Interviewer: What is the target, and where does the binder sit?

Designer: It is a small ubiquitin-related modifier, SUMO, from vascular plants. The binder, a nanobody, sits along a strand and its neighbouring helix.

Interviewer: The target sequence is: MSGPQEEDKKPGDQSAAHINLKVKGQAYIRMDGNEVFFRIKRSTQLKKLINAYCDRQSVDFNSIAFLFDGRRLRGEQTPDELEMEDGDEIDAMLHQTGGRSA

The starting nanobody is: EVQLVESGGGVVQPGGSLRLSCAASGFTARPYYDYWYRQAAGIERELIASILPDDMEAYVKSVKGRFTISRDNSENTMYLQMNSLRAEDTGLYYCATNPGGRRRYRPPDHWGQGTLVTVSS

Predicted starting complex, target first:
Amino acid sequence: MSGPQEEDKKPGDQSAAHINLKVKGQAYIRMDGNEVFFRIKRSTQLKKLINAYCDRQSVDFNSIAFLFDGRRLRGEQTPDELEMEDGDEIDAMLHQTGGRSA
Amino acid sequence: EVQLVESGGGVVQPGGSLRLSCAASGFTARPYYDYWYRQAAGIERELIASILPDDMEAYVKSVKGRFTISRDNSENTMYLQMNSLRAEDTGLYYCATNPGGRRRYRPPDHWGQGTLVTVSS
């Protein structure tokens, strides 16, 4: 997000179509830290971000749960539908064998 | 045969800028998954920036806001614009790529030889 402060957060066709999202993973997923910053269009389905994160971290997407505002994300959702803002965080949580079920 | 050739590395003062280029040849399919990695002395090679076929960009914390990945499909070239360089950015920078279509949980198929960036005062 360059230049102005918050005034052009609209997803529009081009000038304010992108936002920056931070995906914060558990520190043990890989290596180079647990935070990856994505620049993504507000209209893009989050499955693209999820797939890109998993590919980058060399982890199986079935082993990761993605949470926004405490709720599990669905790949069909978009930043616009969830009213995400520039700088928002998504938590990436590993499924553990003894812990969670989806 | 796919070949990747990096250029643009060099010696620069802290706070300076460099633009790395990676020229690709031998590809017949688009789109590409394009990557920049770096390797500092004594550290494993790390993925610092990527750009996907739908132009989504991803960055690690240490370069977010300072580095920008981009590409020019008409020139078969990808770039890494590096601003506000720090001594910690010193290292060997590699471009890497996977042809589009099949990309899950595997290292890049094709790598460049690396270009050295030294940030020193």

How should I read the comparisons?

Designer: Structures and binding outcomes alike are computed predictions, not measurements. Each variant changes the nanobody and is compared with the baseline, the best design so far. Numbering is sequential along each chain, not an antibody scheme.

Interviewer: Aspartate 54 to methionine comes with tyrosine 59 to lysine, both in the CDR2 loop. Asp54 salt-bridges target Lys48; Tyr59 pairs backbones with target Phe37. Claim: this variant binds better. Agree or disagree?

Designer: Disagree; predicted binding is far worse, with no reliable pose. Losing the salt bridge may contribute, though neither change is isolated.

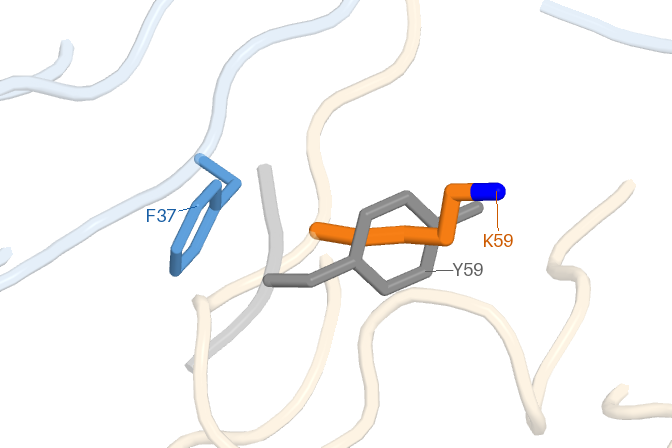
Tyrosine 59 to lysine, overlaid on the baseline pose, with the old side chain gray, the new orange and target Phe37 blue. Only one of the repeated predictions is pictured each time, with dashes for its possible hydrogen bonds; the text follows the consensus of the predictions, so the two can differ.

Interviewer: CDR3's Tyr105 lies against target Cys54, Asp55, Val59 and Asp60, hydrogen-bonding to the Val59 and Phe61 backbones. Does tyrosine 105 to leucine, with tyrosine 59 to histidine, strengthen, weaken or preserve binding?

Designer: Weakens, by this estimate. Placement is uncertain, but leucine lacks tyrosine's hydrogen-bonding hydroxyl, which might matter.

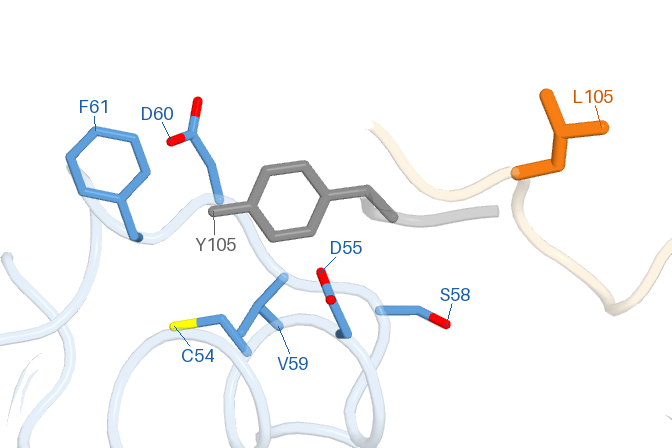
Tyrosine 105 to leucine, overlaid near target Asp55, Val59 and Phe61.

Interviewer: Binder Glu57 pairs with target Arg39 through both backbone and charge. Does glutamate 57 to arginine, with tyrosine 105 to glutamate, improve recognition?

Designer: No, predicted recognition worsens sharply. No clear pose emerges; repulsion between the new arginine and target Arg39 is one possibility.

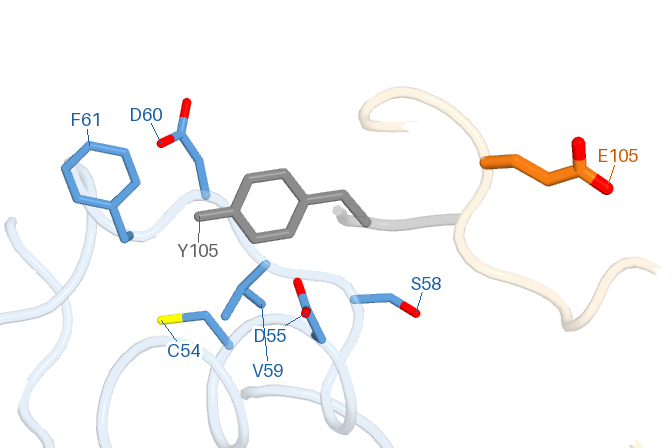
Tyrosine 105 to glutamate, overlaid near target Asp55 and Asp60.

Interviewer: Binder Ala58 rests against target Phe38. Does alanine 58 to glycine reduce the hold?

Designer: Yes, the modelled hold is greatly reduced, and the pose unresolved. Glycine removes the methyl group and probably loosens a stretch whose backbone pairs with the target.

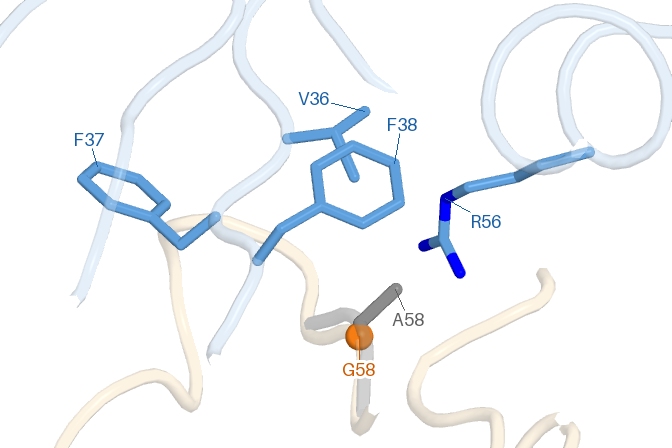
Alanine 58 to glycine, overlaid near target Phe37 and Phe38.

Interviewer: Should I expect alanine 58 to phenylalanine, at that same contact, to leave binding intact?

Designer: Expect it to worsen, with no dependable pose. A space that suits a methyl group may be too tight for a ring.

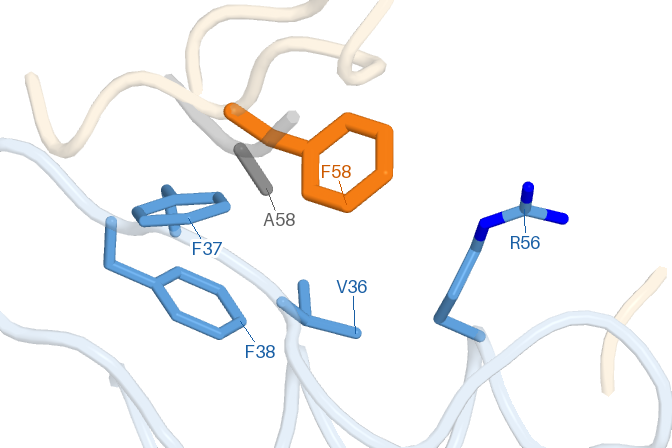
Alanine 58 to phenylalanine, near target Phe38 and Arg56.

Interviewer: Binder Met56 nestles among target Phe38, Ile40, Lys48 and Leu49; Ser50 and Arg103 graze target Arg56 and Asp55, respectively. Are serine 50 to histidine, methionine 56 to tryptophan and arginine 103 to lysine neutral together?

Designer: No, they are predicted to be detrimental. The geometry is unclear, but rigid tryptophan may fit less readily than flexible methionine.

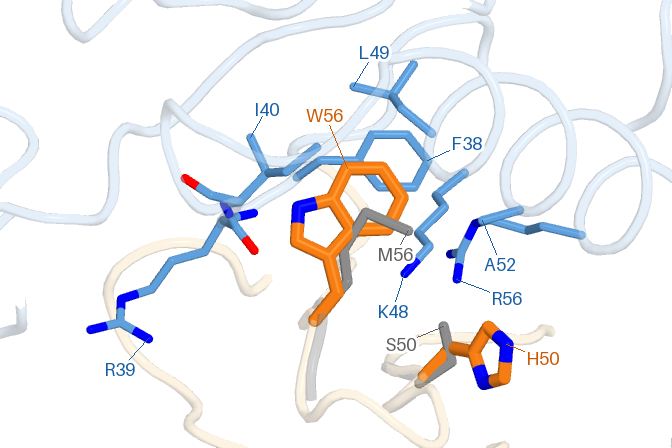
Methionine 56 to tryptophan and serine 50 to histidine, overlaid near target Phe38, Leu49 and Arg56.

Interviewer: At contacts already described, take methionine 56 to aspartate, alanine 58 to tyrosine and arginine 103 to asparagine. Would you agree this binds better?

Designer: I disagree; computed binding is far worse, without a settled pose. Burying a charge and crowding target Phe38 could both hurt.

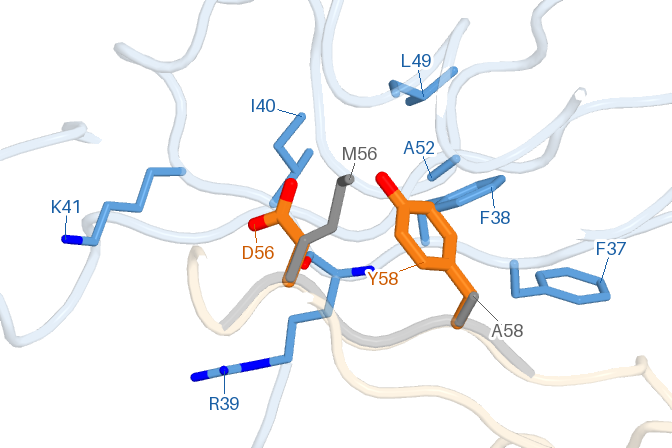
Alanine 58 to tyrosine and methionine 56 to aspartate, overlaid near target Phe38 and Ile40.

Interviewer: Binder Leu52 touches Ala52 on the target helix. What is your estimate for leucine 52 to phenylalanine, methionine 56 to tryptophan and arginine 103 to histidine?

Designer: Much weaker predicted binding, and no trustworthy placement. Two larger rings may overfill the space between strand and helix.

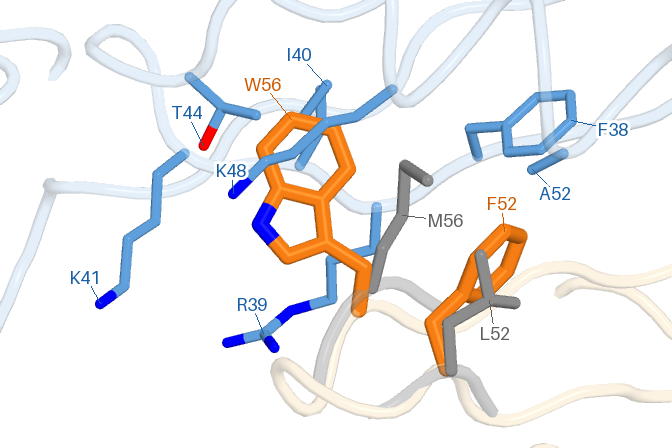
Methionine 56 to tryptophan and leucine 52 to phenylalanine, overlaid near target Phe38 and Ala52.

Interviewer: Methionine 56 to aspartate and tyrosine 105 to threonine replace two well-packed side chains. Does recognition improve?

Designer: No, modelled recognition worsens greatly, leaving the pose undefined. Aspartate again seems ill-suited to a hydrophobic patch, though threonine may share the blame.

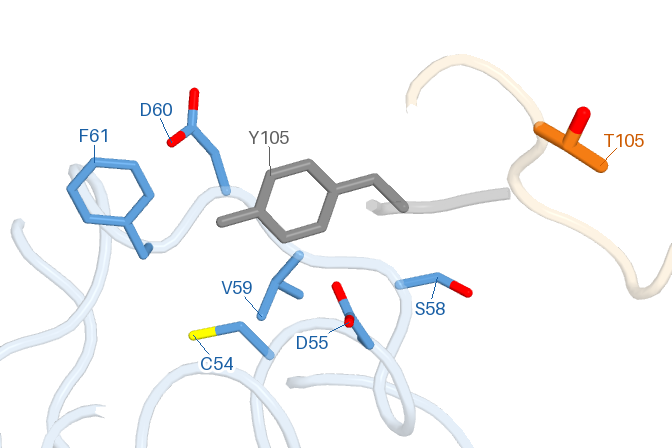
Tyrosine 105 to threonine, overlaid near target Asp55 and Val59.

Interviewer: Does glutamate 57 to serine, opposite target Arg39, reduce the hold?

Designer: Yes, the predicted hold is reduced. New contacts are uncertain, but serine cannot form a salt bridge, suggesting that backbone pairing alone is insufficient.

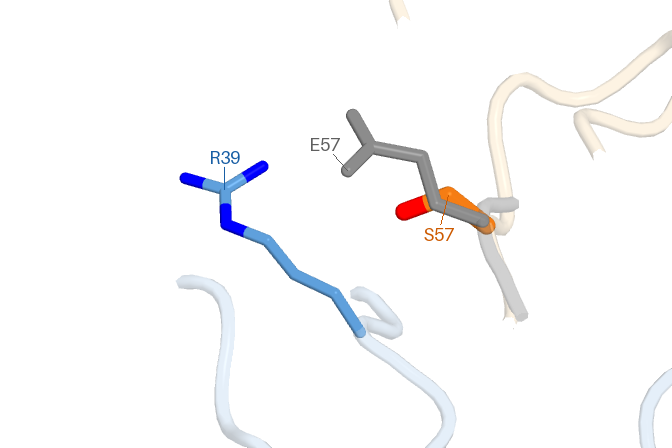
Glutamate 57 to serine, beside target Arg39.

Interviewer: Threonine 28 to serine in CDR1 and proline 107 to arginine in CDR3 replace residues without lasting target contacts. Should I expect binding to change?

Designer: Expect it to stay about intact. Neither replacement engages the target, which probably explains it, and neither is kept.

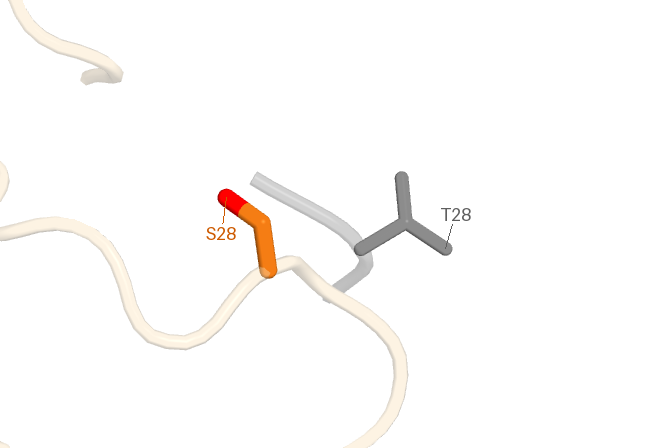
Threonine 28 to serine, with no target residue nearby.

Interviewer: The binder's Tyr33 and Asp55 also lack stable contacts. Is tyrosine 33 to asparagine with aspartate 55 to glycine neutral?

Designer: No, it is detrimental in the prediction, and the pose is doubtful. Contacts don't explain this; loop shape might.

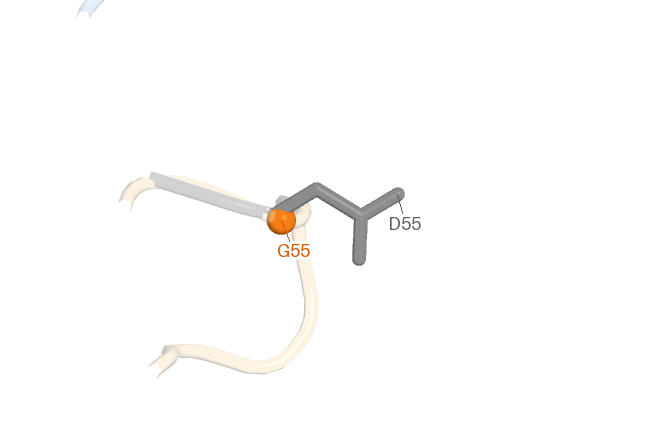
Aspartate 55 to glycine, with no target residue nearby.

Interviewer: Arginine 30 to serine replaces a noncontacting CDR1 residue, and tyrosine 105 to methionine replaces the ring beside target Val59. Claim: this binds better. Agree?

Designer: Agree, it is predicted to bind better and becomes the baseline. Met105 lies against target Ser58 and Val59. Elsewhere, binder Asp54 gains a salt bridge to target Lys41 and a hydrogen bond to target Thr44, while binder Asp55 meets that lysine. The interface may settle differently, but neither change can take sole credit.

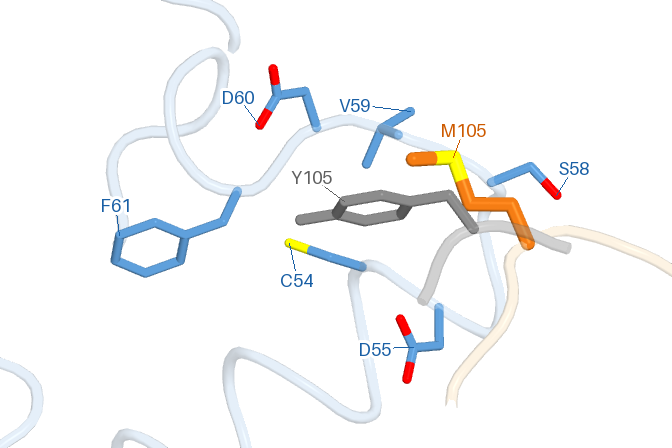
Tyrosine 105 to methionine, near target Ser58 and Val59.

Interviewer: Binder Tyr33 still lacks contacts, Ser50 brushes target Arg56, and Tyr59 pairs with target Phe37. Do tyrosine 33 to phenylalanine, serine 50 to lysine and tyrosine 59 to phenylalanine strengthen, weaken or preserve binding?

Designer: They weaken it greatly, by this prediction, with no convincing pose. Lysine near target Arg56 could be repelled, though the lost hydroxyls may also matter.

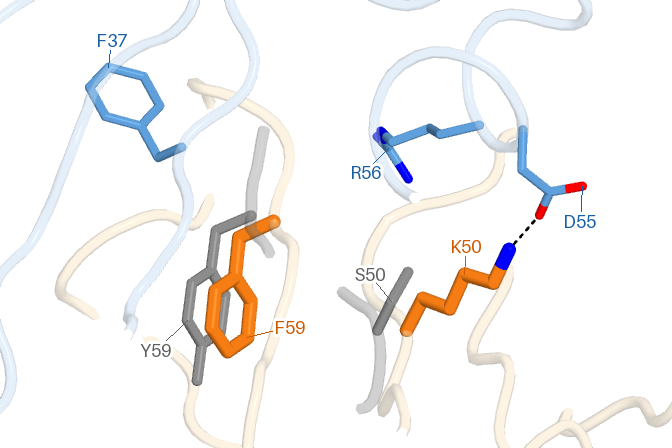
Tyrosine 59 to phenylalanine and serine 50 to lysine, near target Phe37 and Arg56.

Interviewer: Does proline 107 to histidine, at a noncontacting position, improve recognition?

Designer: Yes, predicted recognition improves, and this becomes the baseline. His107 makes no lasting contact, and binder Met105 loses target Val59, so contacts offer no explanation. Simply removing proline seems insufficient, since the earlier variant with arginine here was neutral.

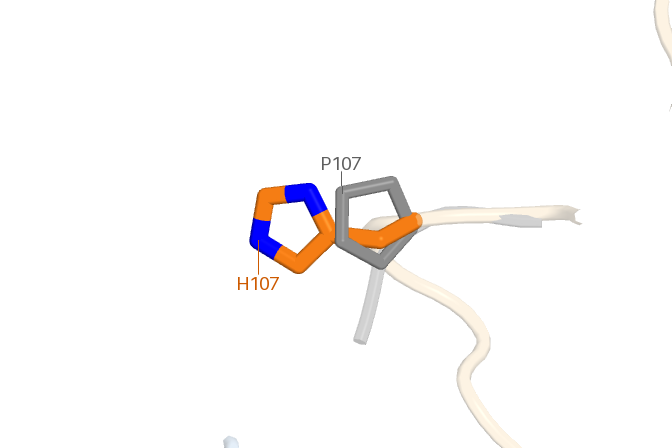
Proline 107 to histidine, with no target residue nearby.

Interviewer: Binder Asp54 now engages target Lys41, Thr44 and Lys48, while Arg104 skims target Asp55. Does aspartate 54 to serine with arginine 104 to asparagine reduce the hold?

Designer: Yes, the computed hold is reduced. Ser54 retains only target Lys48, and Asn104 has no regular partner. Binder Leu52 also loses target Phe38, and binder Asp55 loses target Lys41. The negative charge plausibly anchors this loop.

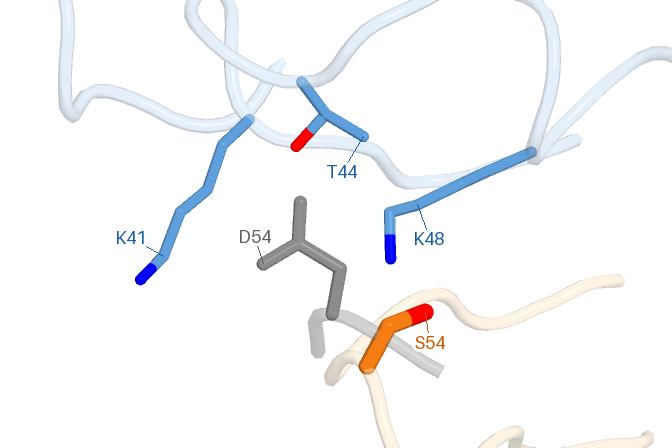
Aspartate 54 to serine, near target Lys41, Thr44 and Lys48.

Interviewer: Consider alanine 29 to valine, arginine 102 to isoleucine and arginine 103 to glycine. Only Arg103 touches the target, faintly, at Asp55. Should I expect binding to change?

Designer: Expect a change for the better; all three enter the baseline. Gly103 still grazes target Asp55 and the others make no firm contact, so contacts don't explain the gain. Less positive charge on CDR3 might suit this lysine- and arginine-rich site.

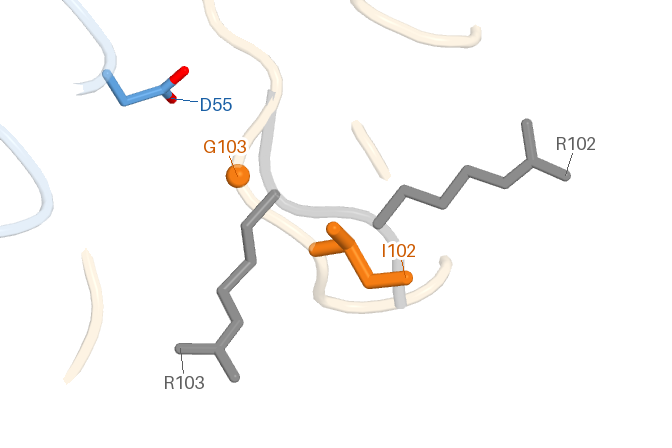
Arginine 102 to isoleucine and arginine 103 to glycine near target Asp55, with the old binder overlaid on the new pose.

Interviewer: Is glutamate 57 to aspartate, opposite target Arg39, neutral when combined with arginine 104 to histidine, beside target Asp55?

Designer: Yes, about neutral as modelled, so the baseline stays. Asp57 keeps the backbone pairing and salt bridge, suggesting charge matters more than length. New hydrogen bonds, a backbone one between His104 and target Asp55 and another between binder Asp55 and target His18, bring no clear gain.

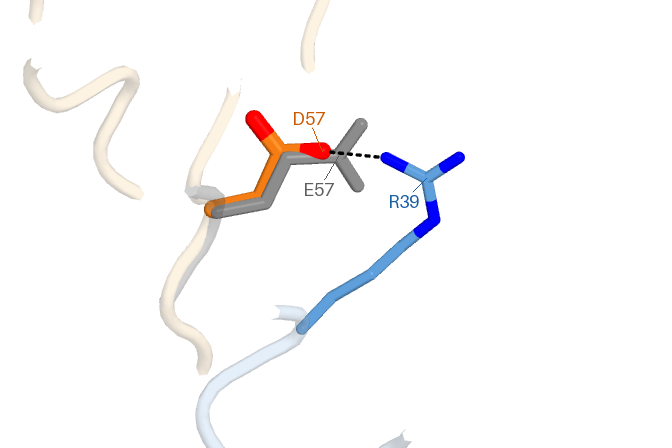
Glutamate 57 to aspartate, beside target Arg39.

Interviewer: Which design is best overall?

Designer: The one carrying Val29, Ser30, Ile102, Gly103, Met105 and His107. Its predicted binding is far better than the starting design's, with moderate confidence in the interface. Its sequence is: EVQLVESGGGVVQPGGSLRLSCAASGFTVSPYYDYWYRQAAGIERELIASILPDDMEAYVKSVKGRFTISRDNSENTMYLQMNSLRAEDTGLYYCATNPGGIGRMRHPDHWGQGTLVTVSS

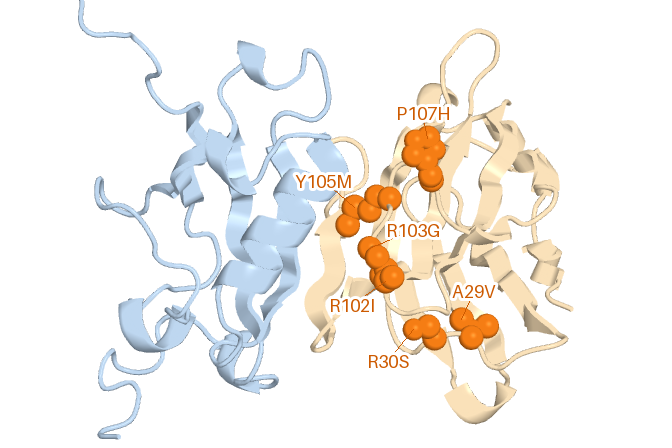
The final complex, with the target pale blue, the binder pale orange and changed side chains as orange spheres.

Interviewer: What does this target want from a binder?

Designer: The predictions favor an interface carried by CDR2, with binder positions 57 and 59 pairing backbones with target Arg39 and Phe37. Around target Phe38, they favor hydrophobic side chains of the right size: Leu52, flexible Met56 and small Ala58. Acidic residues complement the basic surroundings: Asp54 facing target Lys41 and Lys48, Asp55 facing target Lys41, and either acid at 57 facing target Arg39. Framework Lys61 bridges to target Glu35, though no variant tests it.

In CDR3, they favor His107 and, within combined changes, Met105 and fewer arginines. They argue against glycine or a ring at 58 and against losing the acid at 57. Less certainly, because those changes come in groups, they discourage removing the acid at 54, tryptophan or aspartate at 56, and larger side chains at 50 and 52.